The target is a putative HTH-type transcriptional regulator from Eubacteriales, possibly a single domain of it.

Target sequence: MQLTRKTEYAVRTLLELVSRPWGELVQTCEIAETKDIPEPFLNKTIRDLARAGFVETRRGKMGGVRLIKPGDSFTMADVVETIEGPLAINPCLRDSYSCINKSSCSVRQFLMESQARFVEHLNSKTFAELIGQDCEK

Starting minibinder: GEREERIRRLRRQLRRHSRYLRALIEELRERYGIELPEEPGDEGKRILDAYSETFKDDDNFKDGKEDYVDVQRQMRELRRQIRELEAQ

Backbone model:
């Protein structure tokens, strides 16, 4: 599985907002500078995140973007699935998979277990915990 | 002064767009096998148009094509603004 540019920028945006005091409106130009995202494409990302209920926007001179989901209420899995849709390591793991090969394939069963562990890991920390984690230099 | 500061801001924006464009070109190459130019012009759009029927049901392709055209247009506009300020 390869995450898209859209997911990477959504994660960068949410990390910035989670690091701010709750309720703070942050200007898009400030997020763009801090997280190295071109502002027009950041605006697309913010629109997607607002539609998904992660943030809200305010127009005008005193406007900006702020979280409406607390950083301790969502995980990497929540963000990835919002942007990418349901995760699948391999096409045969998708619900829409229509290959003639049966679901009784032992390789498919093994990959289902692998995917479950991957999703479990993506759910293991909230975004607030990711910010609070001390990184080795 | 003010003019030099505006030029510096525009150049930071242009560098940011350039990094975005390179990442996008690499993503489209890795995902679809499509080679795209970084240089301004119509060649990149023409290349992507030729693949549009092949990937007509792929939303990631359509988003990537739109973004490629948009970022190239925006970089051209940023370069134009820088040239105008430098000519004052």
């Amino acid at each position: 599985m390869q995450l898209t540019r859209k997911t990477e920028y959504a994660v960068r945006t949410l990390l910035e907002l989670v690091s701010r005091p709750w309720g703070e409106l942050v200007q898009t130009c400030e997020i763009a500078e801090t997280k190295d995202i071109p502002e027009p494409f950041l605006n697309k990302t913010i629109r997607d995140l607002a539609r998904a209920g992660f943030v809200e926007t305010r127009r005008g001179k005193m406007g900006g973007v702020r979280l409406i989901k607390p950083g301790d209420s969502f995980t990497m899995a929540d963000v990835v699935e919002t942007i990418e849709g349901p995760l699948a390591i391999n096409p045969c793991l998708r619900d829409s998979y229509s290959c003639i090969n049966k679901s009784s394939c032992s390789v498919r069963q093994f990959l289902m277990e692998s995917q479950a562990r991957f999703v479990e890991h993506l759910n293991s920390k909230t975004f607030a915990e990711l910010i609070g984690q001390d990184c080795e230099k | 002064g003010e003019r030099e500061e505006r030029i510096r801001r525009l150049r930071r924006q242009l560098r940011r767009h350039s990094r975005y464009l390179r990442a996008l070109i690499e993503e489209l190459r890795e995902r679809y096998g499509i080679e795209l130019p970084e240089e301004p012009g119509d060649e990149g759009k023409r290349i992507l148009d030729a693949y549009s029927e092949t990937f007509k049901d792929d939303d990631n392709f359509k988003d990537g094509k739109e973004d490629y055209v948009d970022v190239q247009r925006q970089m051209r506009e940023l370069r134009r603004q820088i040239r105008e300020l430098e000519a004052q």

Every structure and outcome here reflects a computational prediction rather than a laboratory measurement.

## Variant 1: R16Q

With the starting design as the baseline, R16Q kept predicted affinity about level. Arg16, on binder helix 1, had formed salt bridges with the target's Glu33 and Asp36 and lain against Asp36, Ile37 and Pro38. Glutamine traded these for a hydrogen bond to the target's Ala32 backbone, suggesting that positive charge was dispensable here. The starting sequence remained the working design.

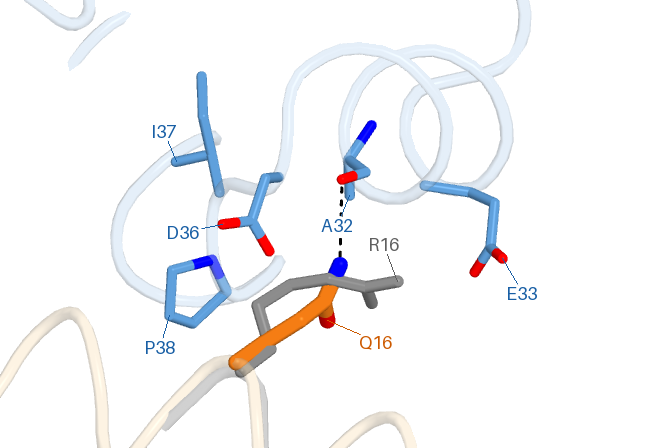
R16Q beside target Ala32, Glu33 and Asp36 to Pro38, with the old side chain gray, the new one orange and target residues blue. Each close-up shows one of several predicted models, with close polar atoms joined by dashes; the discussion ignores those that don't recur across predictions.

## Variant 2: R19M/L24A

Where R19M/L24A was made, predicted affinity fell sharply. On helix 1, Arg19 had paired with the target's Asp36, and Leu24 had rested against its Arg5. Methionine lacks the charge and alanine the reach, but the variant could not be placed reliably, and either change could have been responsible.

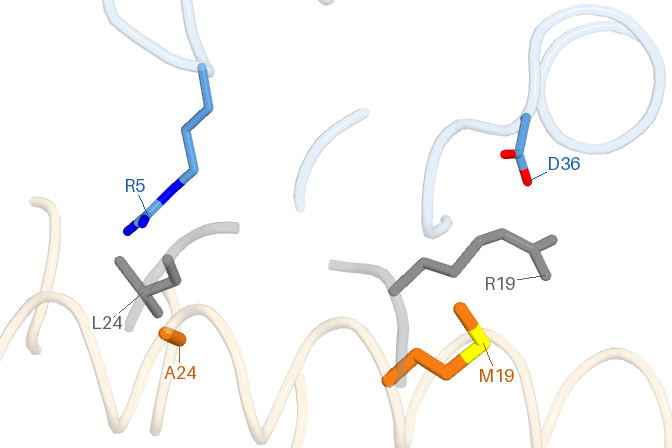
R19M/L24A with target Arg5 and Asp36.

## Variant 3: N60D

Against the target, N60D made for an essentially unchanged binder in the prediction and was not kept. Asn60, on helix 3, had grazed the target's Thr4, while aspartate only brushed its Lys6, apparently too lightly to profit from the opposite charge.

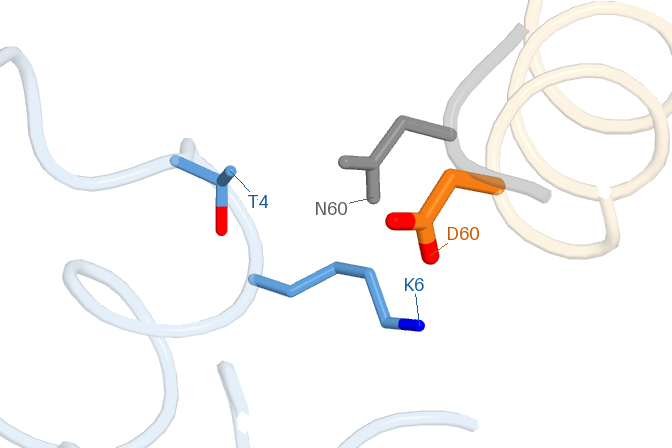
N60D near target Thr4 and Lys6.

## Variant 4: L24A/R31H

Relative to the working design, L24A/R31H greatly lowered predicted affinity, leaving the binding mode uncertain. Arg31, on helix 1, had only skimmed the target's Gln2 and Thr4. With L24A now common to two large losses, leucine's contact with target Arg5 was the likelier explanation, though that change was not tested alone.

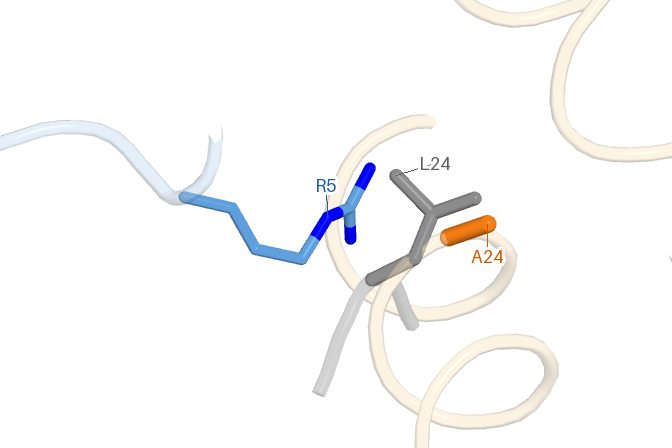
The L24A change beside target Arg5.

## Variant 5: R12K/D67L

With R12K/D67L, modelled affinity slipped, and no dependable arrangement emerged. Arg12, on helix 1, had scarcely reached the target's Glu33. Asp67, on helix 3, had formed salt bridges with the target's Arg5 and Lys44 while touching Phe41. Leucine cannot pair with those positive charges, a plausible cause that the double change could not establish.

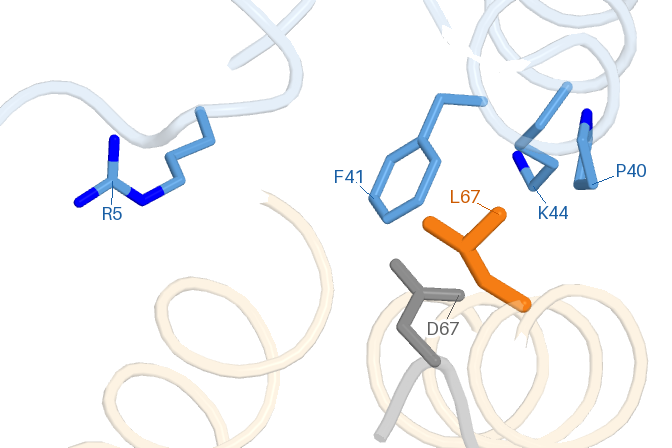
The D67L change among target Arg5, Pro40, Phe41 and Lys44.

## Variant 6: R12N

R12N made for a binder of about the same predicted affinity and was set aside. Asparagine held no lasting contact with the target, and the binder's Arg16 lost its salt bridge to target Asp36 without evident cost. This tolerance at position 12 pointed further toward D67L as the cause of the previous loss.

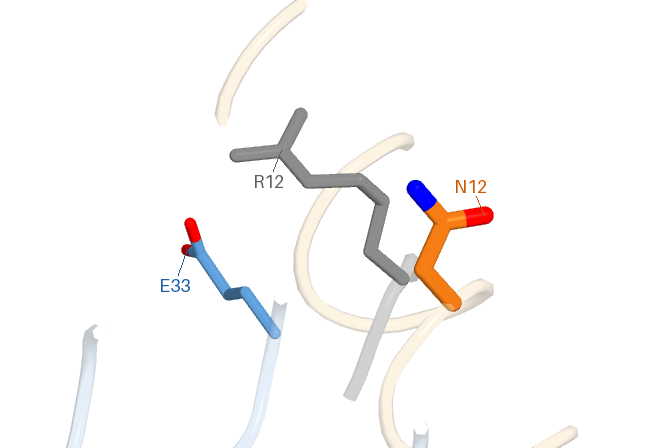
R12N near target Glu33.

## Variant 7: R16F

Compared with the working design, R16F lowered predicted affinity steeply. A flexible, charged side chain became a rigid hydrophobic ring beside the target's acidic Glu33 and Asp36, and the complex could no longer be modelled with confidence. Since uncharged glutamine had been tolerated, shape or lost hydrogen bonding seemed more to blame than lost charge.

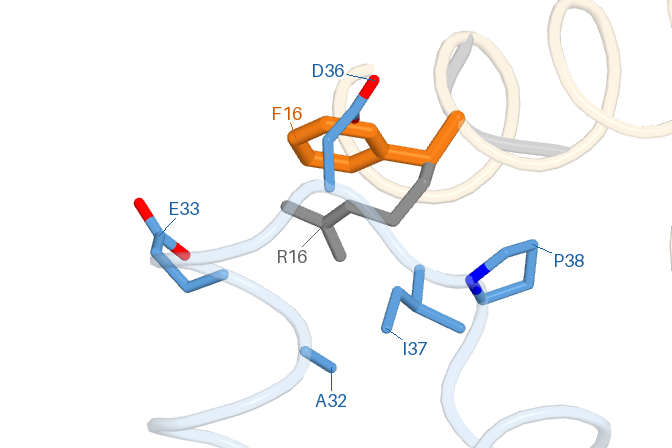
R16F laid onto the earlier design's pose, with target Ala32, Glu33 and Asp36 to Pro38.

## Variant 8: Q74H

Where Q74H was made, predicted affinity climbed. Histidine, on helix 3, lay against the target's Pro40 and Phe41 just as glutamine had, and the binder's Arg16 gained close contact with target Glu33. A flat ring may fit proline and phenylalanine more snugly than a flexible amide does. Q74H entered the working design.

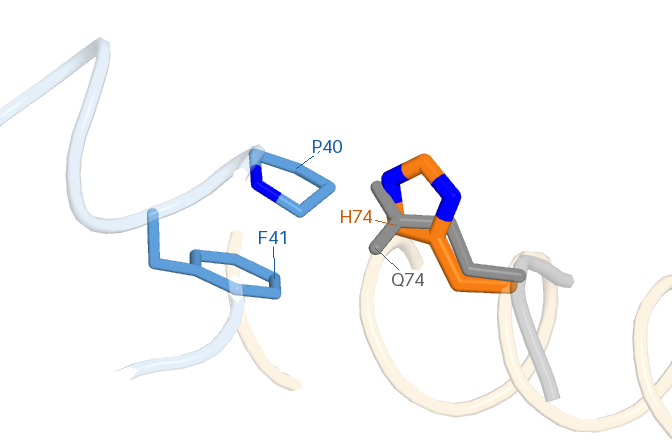
Q74H against target Pro40 and Phe41.

## Variant 9: L24F/V71K

L24F/V71K made for a much worse predicted binder, with no trustworthy placement. Leu24 had touched the target's Arg5, and Val71, on helix 3, its Phe41. Phenylalanine may have crowded the first site, or lysine brought an unwelcome charge to the second; the effects could not be separated.

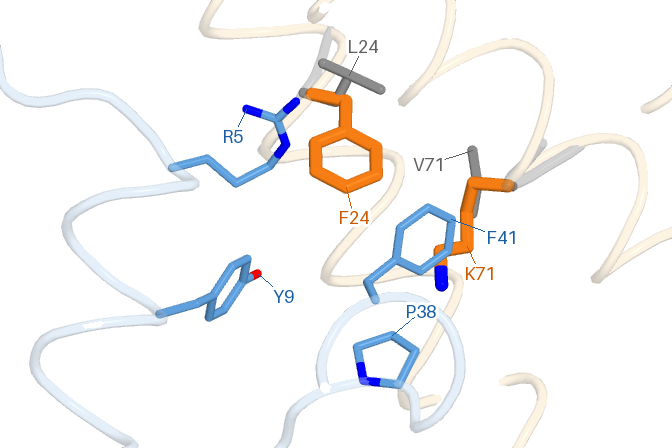
L24F/V71K laid onto the earlier design's pose, with target Arg5, Tyr9, Pro38 and Phe41.

## Variant 10: R16K

Measured against the working design's prediction, R16K lowered affinity. Lysine kept the salt bridge to target Glu33 and hydrogen-bonded to the Ala32 backbone. It still touched Asp36 but lost that salt bridge, along with arginine's contacts with Ile37 and Pro38. Positive charge alone apparently could not substitute for arginine's broad, flat tip.

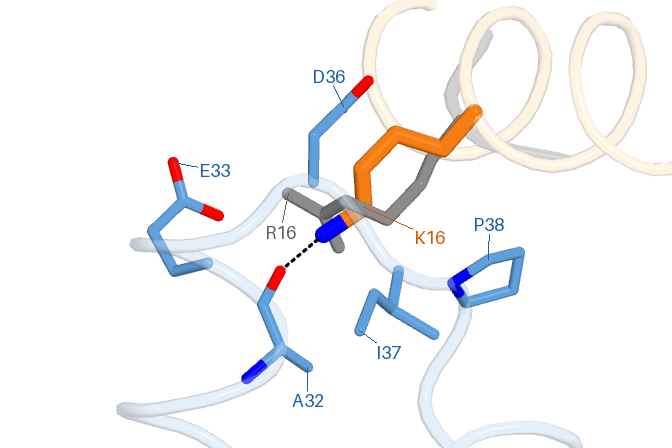
R16K with target Ala32, Glu33 and Asp36 to Pro38.

## Variant 11: R16H

With R16H, computed affinity dropped heavily, and the binder's position became uncertain. Histidine is polar, yet it fared like phenylalanine, suggesting that a ring fitted poorly where arginine had stretched along the target's Glu33 and Asp36 to Pro38.

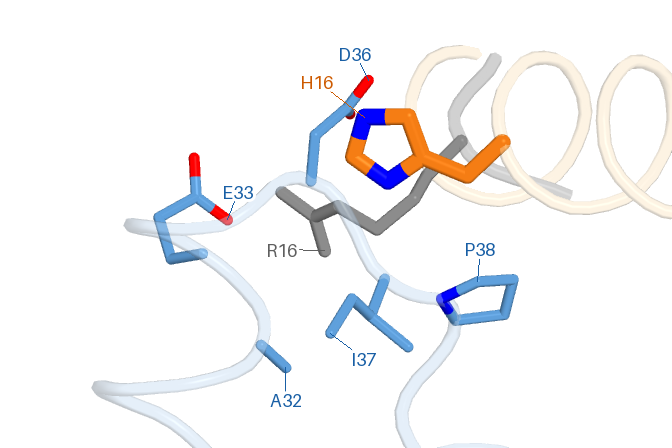
R16H beside target Ala32, Glu33 and Asp36 to Pro38.

## Variant 12: Y20F

Against the target, Y20F made for a better predicted binder. Tyr20, on helix 1, had hydrogen-bonded to the target's Arg5 and nestled against Arg5, Tyr9, Pro38 and Phe41. Phenylalanine let go of Arg5 but kept the rest, so this largely hydrophobic patch seemed to suit the ring better without its hydroxyl. Meanwhile the binder's Arg16 exchanged its salt bridge with target Glu33 for a hydrogen bond to the Ala32 backbone. Y20F joined the working design.

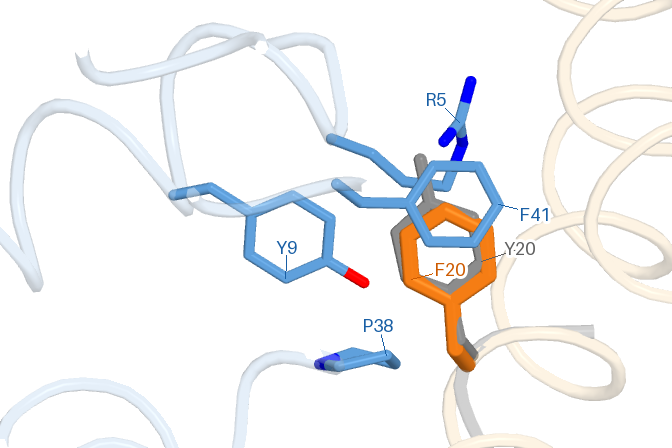
Y20F among target Arg5, Tyr9, Pro38 and Phe41.

## Variant 13: R16V

With the updated working design as the baseline, R16V reduced predicted affinity. Valine still touched the target's Asp36, Ile37 and Pro38, but no longer reached Ala32 or Glu33. It offered neither the backbone hydrogen bond nor the Asp36 salt bridge, so nonpolar contact alone appeared insufficient.

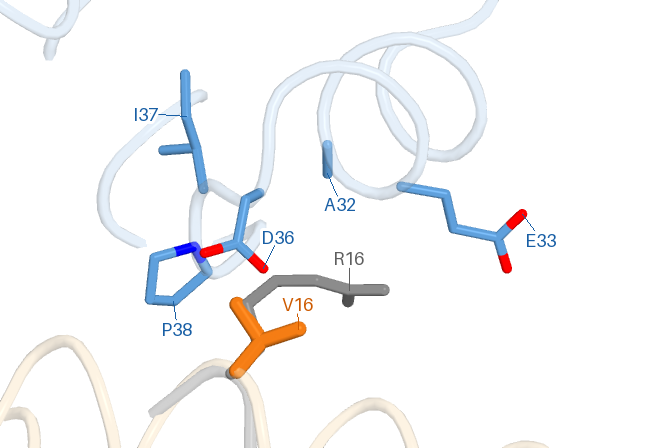
R16V with target Ala32, Glu33 and Asp36 to Pro38.

## Variant 14: H17F

Where H17F was made, predicted affinity was roughly preserved. His17, on helix 1, had touched the target's Pro38, and phenylalanine extended to Pro40 and Phe41 too. However, the binder's His74 lost Phe41 and its Arg16 lost the Ala32 hydrogen bond, perhaps cancelling the gain. His17 stayed.

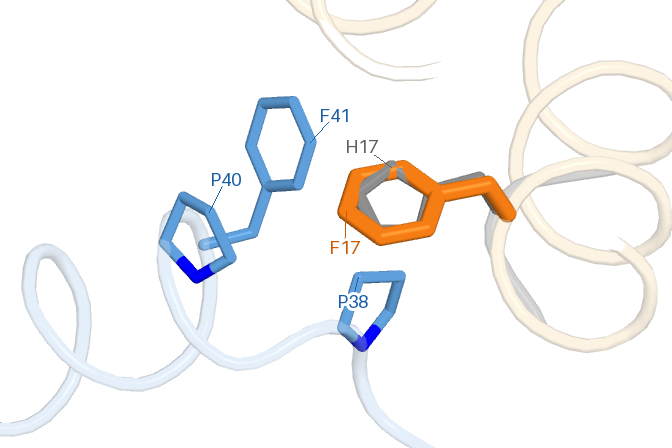
H17F against target Pro38, Pro40 and Phe41.

## Variant 15: V71A

V71A left the binder about unchanged in predicted affinity and was not adopted. Alanine still met the target's Phe41, although the binder's Arg16 eased away from target Glu33. A small nonpolar side chain seemed to be enough at position 71.

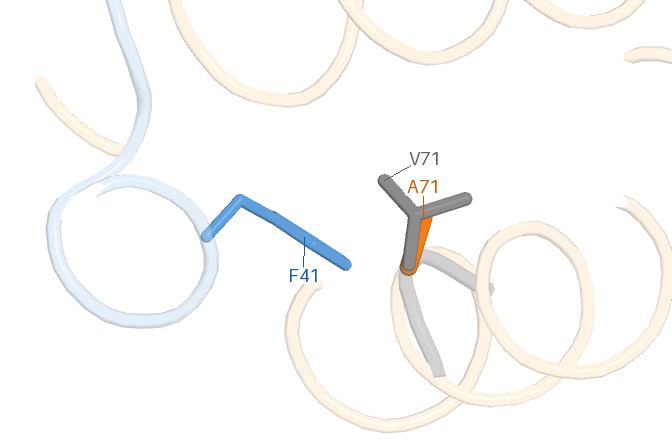
V71A beside target Phe41.

## Variant 16: R16Q/E39P

Relative to the working design, R16Q/E39P raised predicted affinity, and both changes were kept. Gln16 retained the hydrogen bond to the target's Ala32 backbone and the contacts with Asp36, Ile37 and Pro38, while giving up the Asp36 salt bridge and the Glu33 contact. The binder's Asn60 also settled against target Thr4.

Binder position 39, in a loop, had no steady contact with the target before or after, though proline may have stiffened that loop. R16Q alone had been neutral, but in an earlier background, so neither change could take the credit.

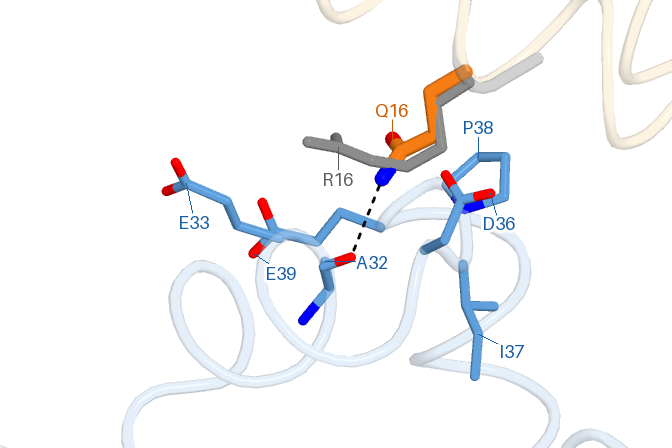
The R16Q change with the target's Ala32, Glu33 and Asp36 to Glu39.

## Variant 17: H17V/F20I

With H17V/F20I, predicted affinity fell a long way, and no convincing complex was found. His17 had lain against the target's Pro38, and Phe20 against its Tyr9, Pro38 and Phe41. Branched aliphatic side chains probably covered this patch less well than rings, and they favor helices only modestly, but neither change was isolated.

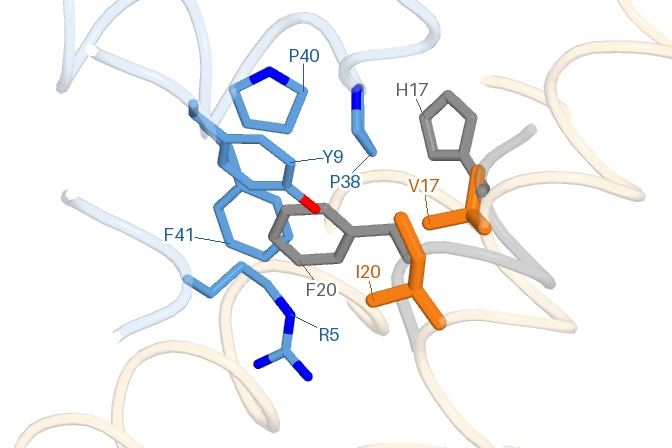
H17V/F20I with target Arg5, Tyr9, Pro38, Pro40 and Phe41.

## What the predictions favor

The best design was variant 16, carrying R16Q/Y20F/E39P/Q74H. Its predicted binding was far better than the starting design's, with a confidently modelled interface.

Final sequence: GEREERIRRLRRQLRQHSRFLRALIEELRERYGIELPEPPGDEGKRILDAYSETFKDDDNFKDGKEDYVDVQRHMRELRRQIRELEAQ

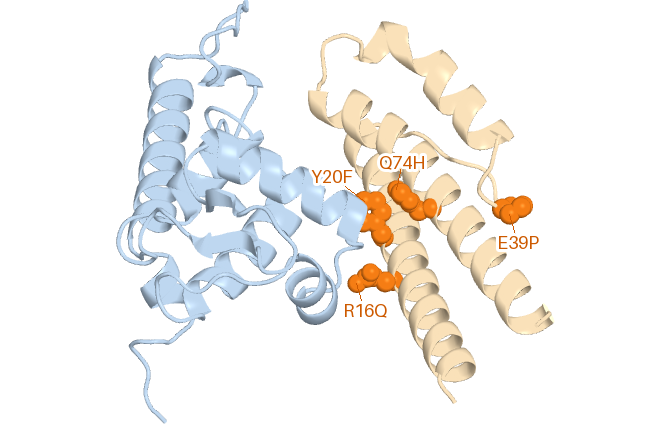
The final complex, with the target pale blue, the binder pale orange and side chains that differ from the start as orange spheres.

The predictions favor covering the target's Tyr9, Pro38, Pro40 and Phe41 with rings from binder helices 1 and 3: phenylalanine over tyrosine at 20, histidine over glutamine at 74, and histidine or phenylalanine at 17. Valine or alanine sufficed at 71. Binder position 16 suited glutamine or arginine, which can both hydrogen-bond and lie along the target's Asp36 to Pro38 loop. Lysine and valine did worse there, and rings far worse.

Around this core, the model paired binder acids with target bases: Glu27 with Arg5, Asp63 with Lys6, Asp67 with Arg5 and Lys44, and Asp70 with Lys44. The binder's Arg19 met target Asp36, and its Leu24 rested on Arg5. These look worth preserving, though none was tested alone. The same caution applies to avoiding alanine or phenylalanine at 24, leucine at 67, lysine at 71 and branched side chains at 17 and 20, all of which appeared only in paired changes. Single changes at the peripheral positions 12 and 60 made little predicted difference.